Reading the interface of a minibinder for a Spiroplasma acetyltransferase

The surface this binder covers is built largely from β-strands and a neighbouring loop, with aromatic and aliphatic side chains lying among charged ones. It belongs to the ribosomal-protein-alanine N-acetyltransferase of an unclassified Spiroplasma. All structures and binding effects described here are computed, and none has been measured.

Target sequence: MQQYHLILEQNKIIETERLILRPITLADANNIFEYSKDIENIQFLEWGPHQTIMETENIIAQLFLNQPLGKWGLELKDTHQMIGIIDLRLDPIMPNAKMGYIVNKKYWGNGYIVEAGKVVITLAFKKMKLKWIFAECDVENTNSERAMIKMGMEYLGMLPCQITTNYGQNRNHKNYGIKNVDII

Starting binder sequence: MRRRRRRRGRRRVTRKEVRKMLKKLRKMYKERVKEVEGKPPEERAELMERFLDFLKFVFRMFLARRRFFSRF

Folding the sequences together gives this model.
């Protein structure tokens, strides 16, 4: 019943080669605002660019402080710079989850999200005993697709259903997933 | 003055929306069958089982949105 929440709490800090995955706080507001105000960074997401840092602070409070479990800020070890977010959203019924992420475009092309994604997948499979992790990206979001492939995910299909953006657009998404081979 | 009741945050999923989703999922299933036709029988079975897990997940997440909204 609460085993997933306990495991997520016990693993709210995860260390990788180059990153510390940790809870997001209001101290991250400037770094989050930097990429969230940039239309190119967020062009494939459901929400529009943040207009003020106060908007970013409200989002941090509403999403990351209010429901912190399964949400990690990505901090570079060498600079202490917070560069993005990765999350794991649990299926309410089955032992599955959906993964989401965003990385500041200044840090694209360095494999950071693949590095973070792999340790989150390991946590999900080894400690939480999840069966599947799914992810999706806009059909035009090739960077995210490449990251999912590099995490070892397999292509599952494109849904004709669209996610309506704040601009009223309906968009198709490619869906990927990785199955836990250690569970029958 | 101030309204403390009824919030209309999310709409219920209609029967039409459910039928449309099921039609899309069935189409995806049929296309996947064709994509794996040339593979060995045991491999085909495993690939289709994994794909059905995915389609069930999609449908559950679709319905869960409807369930949560009906509570308000």
């Amino acid at each position: 019943m609460q085993q997933y929440h306990l495991i997520l709490e016990q693993n709210k800090i995860i260390e990788t080669e180059r990153l510390i995955l940790r809870p997001i706080t209001l101290a991250d507001a400037n770094n989050i605002f930097e990429y969230s105000k940039d239309i190119e960074n967020i062009q494939f997401l459901e929400w529009g660019p943040h207009q003020t840092i106060m908007e970013t602070e409200n989002i941090i409070a509403q999403l990351f402080l209010n429901q912190p479990l399964g949400k990690w800020g990505l901090e570079l070890k060498d600079t202490h710079q917070m560069i993005g977010i990765i999350d794991l959203r649990l299926d309410p019924i089955m032992p599955n989850a959906k993964m989401g992420y965003i990385v500041n475009k200044k840090y694209w092309g360095n494999g950071y999200i693949v590095e973070a994604g792999k340790v989150v997948i390991t946590l999900a499979f080894k400690k939480m005993k999840l069966k599947w992790i799914f992810a999706e990206c806009d059909v035009e979001n090739t960077n995210s697709e490449r990251a999912m492939i590099k995490m070892g995910m397999e292509y599952l299909g494109m849904l004709p259903c669209q996610i309506t953006t704040n601009y009223g657009q309906n968009r198709n998404h490619k869906n990927y997933g990785i199955k836990n081979v250690d569970i029958i | 003055m101030r309204r403390r009741r009824r919030r209309r945050g999310r709409r219920r999923v209609t029967r039409k929306e459910v039928r449309k989703m099921l039609k899309k999922l069935r189409k995806m299933y049929k296309e996947r069958v064709k994509e794996v036709e040339g593979k060995p029988p045991e491999e085909r079975a495993e690939l289709m089982e994994r794909f059905l897990d995915f389609l069930k997940f999609v449908f559950r997440m679709f319905l869960a949105r409807r369930r949560f909204f009906s509570r308000f």

The 72-residue binder has two helices followed by a tail. At the start, its second helix makes most of the contacts, setting Phe51, Phe54 and Phe57 against a patch that includes target Phe134 and Leu156. Binder Arg50 and Arg60 form salt bridges with target Glu154 and Asp91, respectively. Each variant adds one mutation to the working design, meaning the best binder so far, and is compared with it.

What happens with valine in place of Met28, in the binder's first helix?

Prediction: The variant outperforms the starting design in silico by a wide margin. Methionine lies against target Leu159, whereas valine meets Pro160 and the binder shifts its pose. Binder Arg32 gains a hydrogen bond to the backbone of target Leu156 and a contact with Gly157, while binder Arg50 leaves target Lys179 and rests against Glu154. The shorter side chain may let the helices settle into a better fit. Val28 is carried forward.

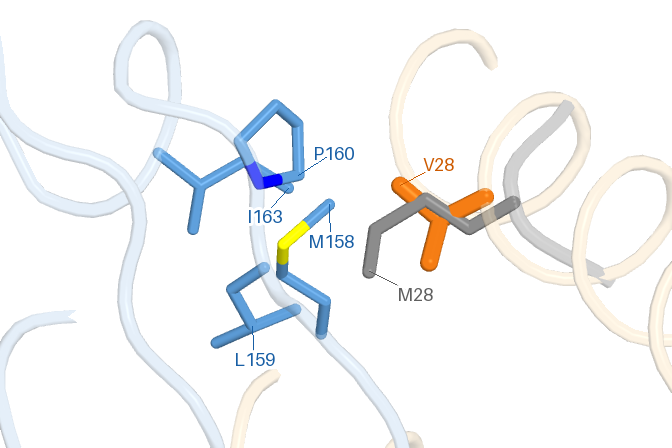
Valine (orange) in place of Met28 (gray, with the old binder laid onto the new pose), beside target Met158, Leu159, Pro160 and Ile163 (blue). Here and below, any dashes link polar atoms that lie close in one sampled model; a bond that most other predictions lack is treated as absent in the text.

How does the binder fare with leucine in place of Phe54, in its second helix?

Prediction: This is a better predicted binder. Leucine touches the same target residues as the ring it replaces: Phe134, Leu156, Leu159 and Asn175. Around it, binder Phe51 and Leu55 now reach target Leu159, and binder Phe57 reaches target Asn96. A smaller hydrophobic side chain plausibly fills the site while letting its neighbours approach. The working design now carries Val28 and Leu54.

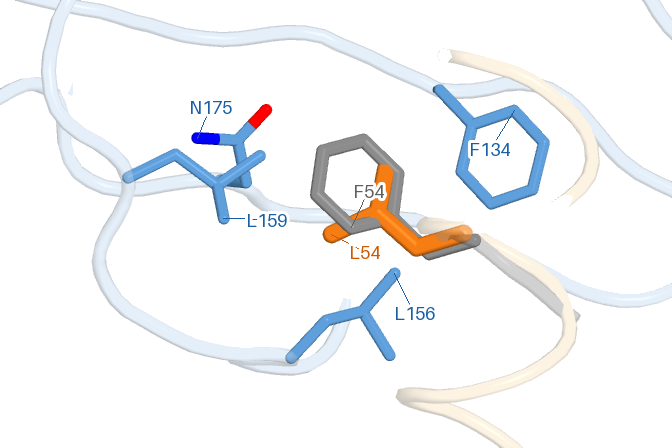
Leucine in place of Phe54, among target Phe134, Leu156, Leu159 and Asn175.

What does glutamate in place of Val58 do, one turn further along that helix?

Prediction: The variant scores about level with the working design. Glutamate keeps valine's contacts with target Ile163 and Thr164 and adds a salt bridge to Lys98, but it also comes near the negatively charged Glu136. Attraction and repulsion may cancel. Binder Arg50 also loses its packing against target Glu154. Val58 stays.

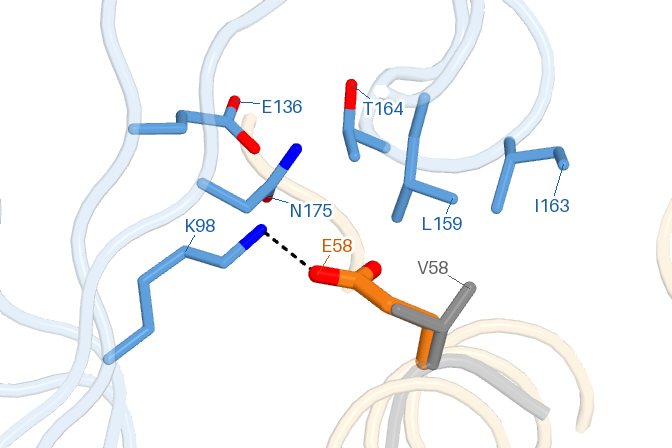
Glutamate in place of Val58, with target Lys98, Glu136, Ile163 and Thr164.

What is the effect of arginine in place of Lys27, in the first helix?

Prediction: The predicted effect is neutral. Lysine has no lasting contact with the target, and arginine only grazes target Pro160. Exchanging one positive side chain for another at the margin of the interface seems to offer little, and Lys27 remains.

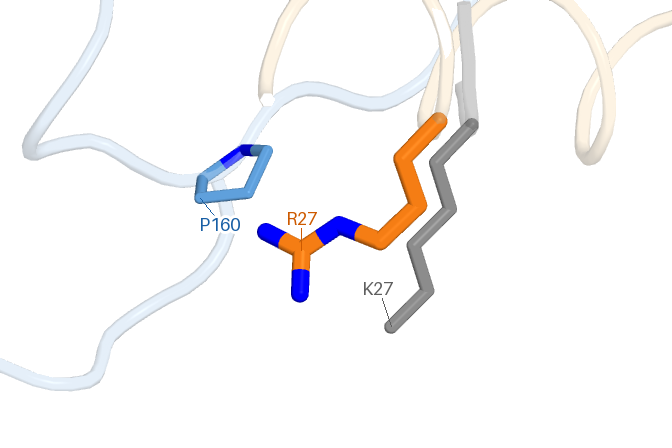
Arginine in place of Lys27, near target Pro160.

How does isoleucine in place of Lys24, also in the first helix, compare?

Prediction: Expected affinity is about the same. Both side chains lie against target Ile163. Lysine has a hydrocarbon stem beneath its charged tip, so it may already supply the nonpolar contact that isoleucine offers. The mutation is not kept.

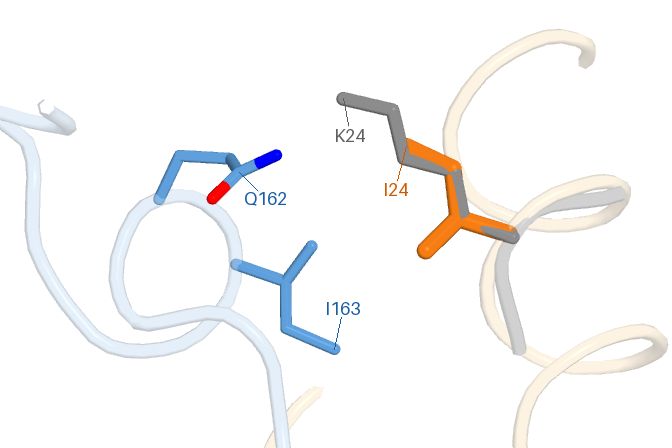
Isoleucine in place of Lys24, beside target Gln162 and Ile163.

What follows from asparagine in place of Arg50, in the second helix?

Prediction: The variant matches the working design in silico. Arginine spreads across target Trp132, Glu154 and Leu156 and pairs its charge with Glu154. The shorter, neutral asparagine keeps only Trp132 of these, but forms a hydrogen bond to target Lys179. That bond may compensate, or the salt bridge may be worth little, as is common where water competes for the charges. Arg50 is retained.

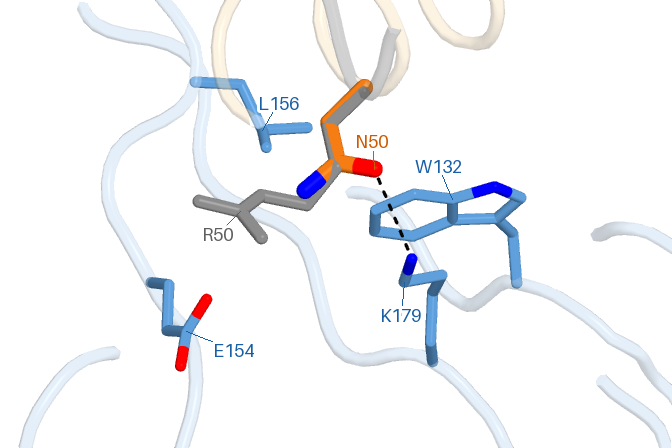
Asparagine in place of Arg50, with target Trp132, Glu154, Leu156 and Lys179.

In the binder's tail, what comes of methionine in place of Arg67?

Prediction: It is neither a better nor a poorer predicted binder. Arginine rests on target Thr165 and Asn166, hydrogen bonding to Asn166 and to the backbone of Thr165. Methionine gives these up and touches target Thr164. Nonpolar contact may make up for the lost bonds, but it brings no net gain, so Arg67 stays.

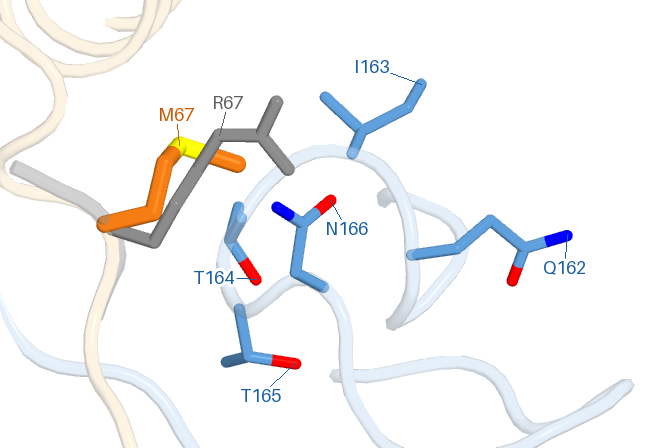
Methionine in place of Arg67, along the target stretch from Gln162 to Asn166.

What about tyrosine in place of Phe72, at the tip of the tail?

Prediction: The two designs score alike. Phenylalanine sits among target Leu63, Phe64, Ile85 and Asp87. Tyrosine preserves the hydrophobic contacts and forms a hydrogen bond to Asp87. Polar groups must shed water to bond with each other, which may explain why the new bond earns nothing overall. The working design keeps Phe72.

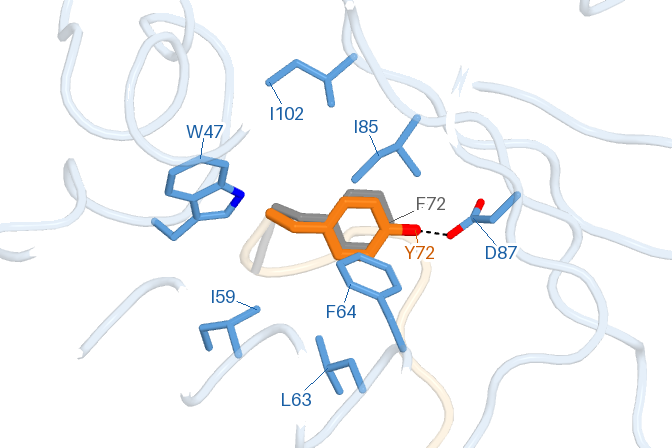
Tyrosine in place of Phe72, among target residues including Leu63, Phe64, Ile85 and Asp87.

How does the design respond to leucine in place of Phe69, midway along the tail?

Prediction: Modelled binding hardly changes. Phenylalanine touches target Tyr167, and its backbone forms a hydrogen bond to target Arg89, while leucine holds no consistent contact. The contacts do not explain why this loss is tolerated. Phe69 remains.

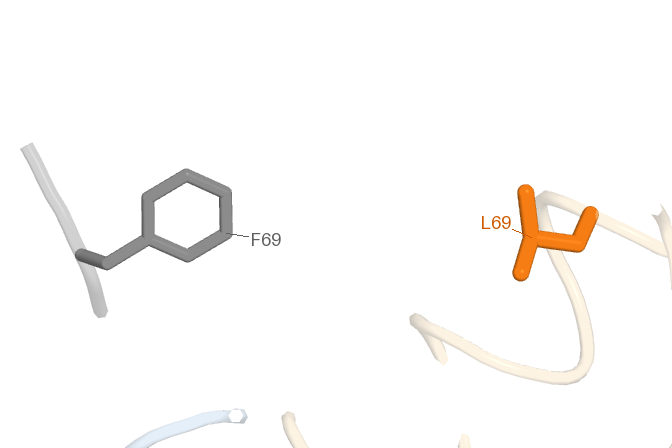
Leucine in place of Phe69, with the old binder laid onto the new pose and no target residue close enough to draw.

Back in the second helix, what results from threonine in place of Val58?

Prediction: The mutation is expected to leave affinity much as it is. Threonine has nearly the shape of valine, with a hydroxyl replacing a methyl group. It stays against target Ile163 and loses Thr164. The similar shape probably preserves enough of the fit, and the working design is unchanged.

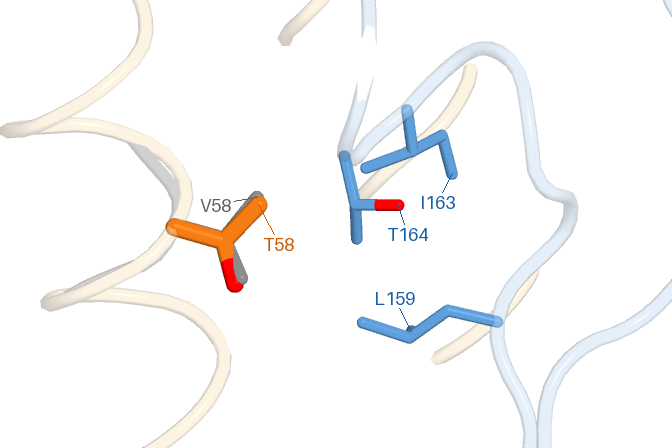
Threonine in place of Val58, near target Leu159, Ile163 and Thr164.

What if a charge in the first helix is reversed, with glutamate in place of Lys24?

Prediction: The variant performs on a par with the working design in silico. Glutamate contacts target Ile163, just as lysine and isoleucine do. Since positive, negative and nonpolar side chains all fare alike, this contact appears indifferent to charge. Lys24 stays.

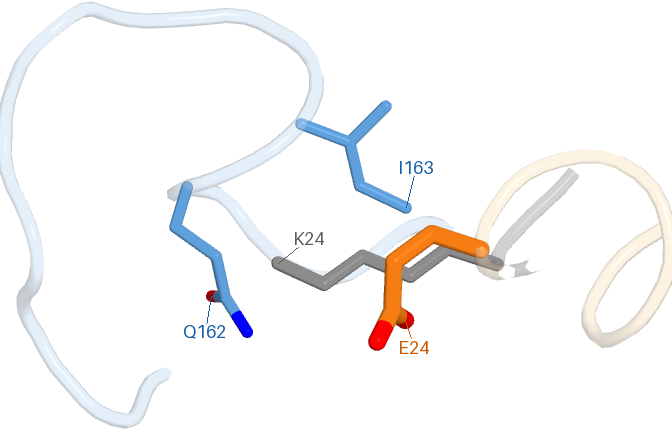
Glutamate in place of Lys24, beside target Gln162 and Ile163.

Where does isoleucine in place of Leu55, in the second helix, leave the design?

Prediction: It scores neither clearly above nor clearly below the working design. Both isomers touch target Leu159, although in the variant binder Arg50 no longer lies snugly against target Glu154. The position seems to accept either branching pattern, and Leu55 is retained.

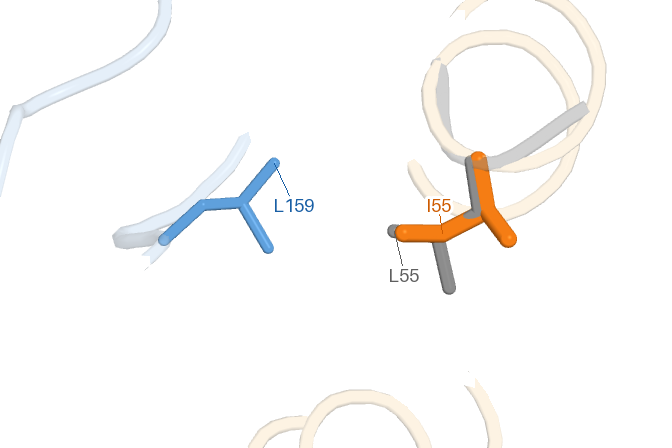
Isoleucine in place of Leu55, next to target Leu159.

What does the tail make of leucine in place of Arg67?

Prediction: The predicted effect is negligible. Like methionine, leucine trades arginine's hydrogen bonds and contacts with target Thr165 and Asn166 for a contact with Thr164. The agreement between these variants suggests that arginine's polar interactions are replaceable here. The mutation is not adopted.

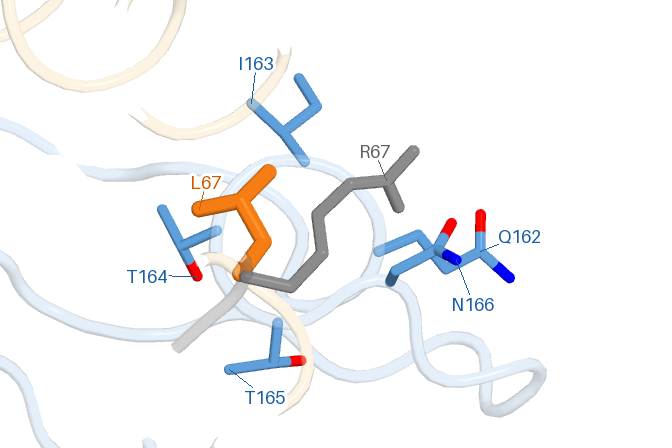
Leucine in place of Arg67, along target Gln162 to Asn166.

How does isoleucine in place of Leu25, in the first helix, turn out?

Prediction: The variant is a comparable predicted binder. Leucine reaches target Ile163, but isoleucine, which branches closer to the backbone, makes no stable contact. In the tail, binder Arg67 gains a hydrogen bond from backbone to backbone with target Asn166, and binder Phe69 meets target Leu45. These distant gains may offset the local loss. Leu25 stays.

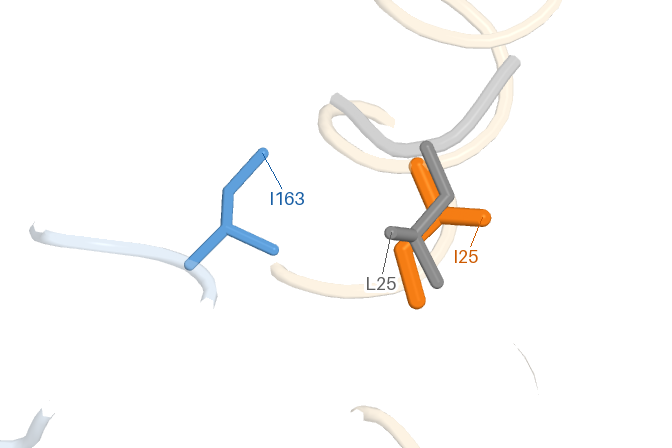
Isoleucine in place of Leu25, near target Ile163.

What happens with glutamate in place of Leu54, in the second helix?

Prediction: The mutation is expected to reduce affinity sharply. Leucine nestles among target Phe134, Leu156, Leu159 and Asn175, whereas with glutamate the binder cannot be placed reliably on the target, so there are no new contacts to interpret. The likely cause is the cost of burying a charge in a mostly hydrophobic site that accepts both phenylalanine and leucine. Leu54 is kept.

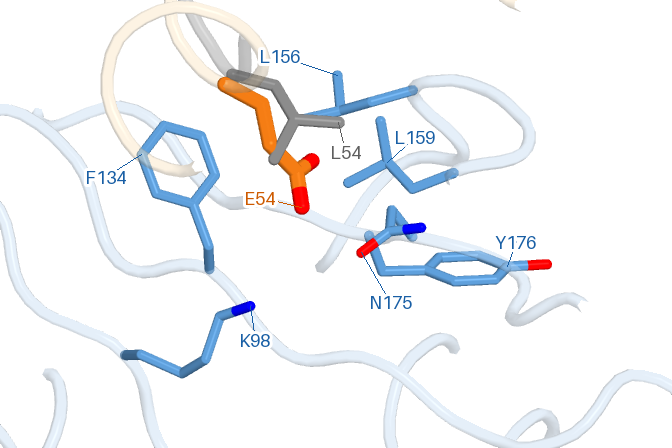
Glutamate in place of Leu54, with target residues including Phe134, Leu156, Leu159 and Asn175.

What is the outcome of asparagine in place of Arg71, near the tip of the tail?

Prediction: The variant ties with the working design in silico. Arginine leans on target Ile59, while the shorter asparagine finds no regular partner, and neighbouring binder Phe72 loses touch with target Ile85. These particular contacts apparently contribute little. Arg71 remains.

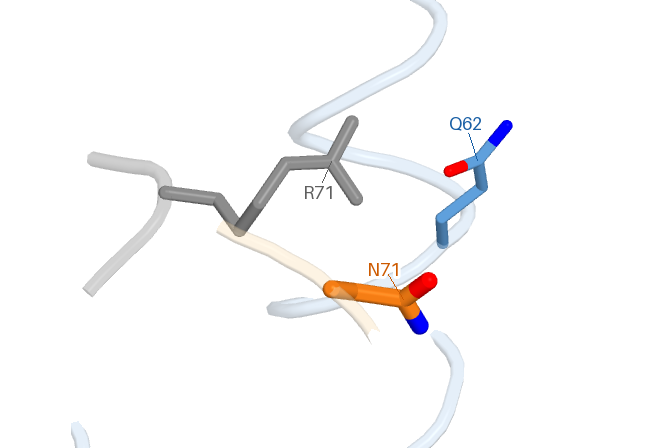
Asparagine in place of Arg71, near target Gln62, with the old binder laid onto the new pose.

What does alanine in place of Ser70 do to the tail?

Prediction: Computed binding is essentially unchanged. Serine's hydrogen bond to target Trp47 is made through the binder's backbone, so alanine forms it too. The serine hydroxyl seems unnecessary, but removing it offers no advantage, and Ser70 stays.

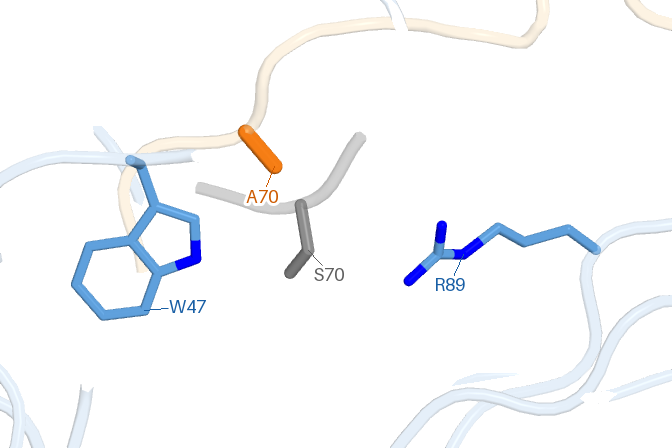
Alanine in place of Ser70, beside target Trp47 and Arg89.

How does glycine in place of Ser70 fare?

Prediction: This variant also scores about the same as the working design. The backbone hydrogen bond disappears and glycine merely brushes target Trp47, perhaps because it makes the tail more flexible. That bond therefore looks dispensable. The mutation is not carried forward.

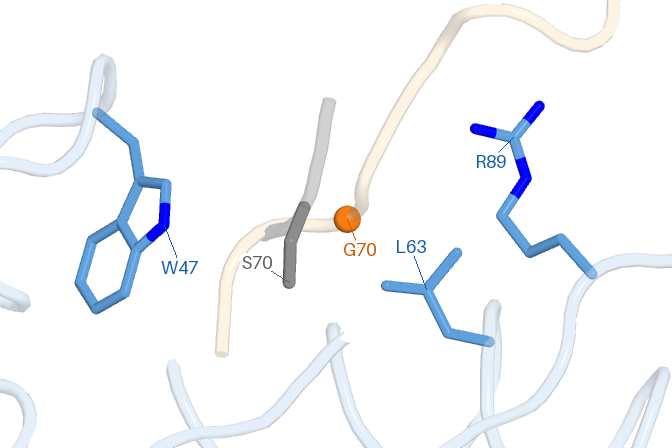
Glycine in place of Ser70, with target Trp47, Leu63 and Arg89.

The best design overall has valine in place of Met28 and leucine in place of Phe54. It is a far better predicted binder than the starting design, and its interface is modelled with confidence.

Final binder sequence: MRRRRRRRGRRRVTRKEVRKMLKKLRKVYKERVKEVEGKPPEERAELMERFLDLLKFVFRMFLARRRFFSRF

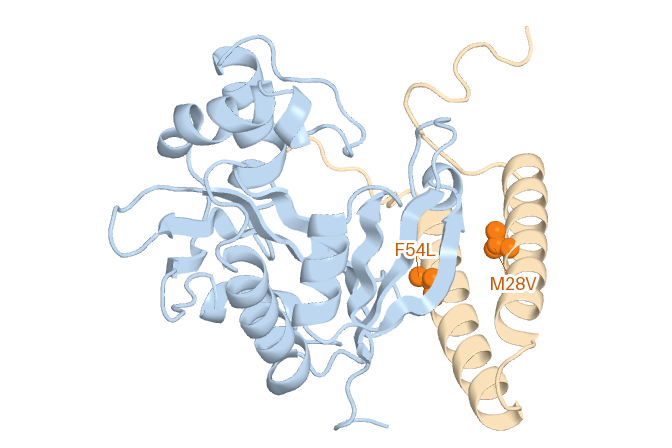
The whole final complex, with the target in pale blue, the binder in pale orange and the changed side chains, Val28 and Leu54, as orange spheres.

What, then, does this target want from a binder? The predictions favor moderately sized hydrophobic side chains against the patch formed by target Phe134, Leu156, Leu159 and Pro160. Valine is much preferred to methionine at binder position 28, and leucine is preferred to phenylalanine at position 54. Binder Phe51, Leu55 and Phe57 extend this nonpolar face. Around it, binder Arg32 and Asp53 form hydrogen bonds to the target's Leu156 backbone and Trp132, respectively, and binder Arg60 pairs with target Asp91, although no variant tests these polar residues directly.

The predictions are tolerant of the mutations tried at binder positions 24, 25, 27, 50, 55 and 58 and in the tail, where gaining or losing a hydrogen bond or salt bridge makes little difference. What they argue against is a negative charge at position 54, even though glutamate is accepted at 24 and 58. Above all, they favor keeping that central site nonpolar, with side chains compact enough for the surrounding helices to fit closely against the target.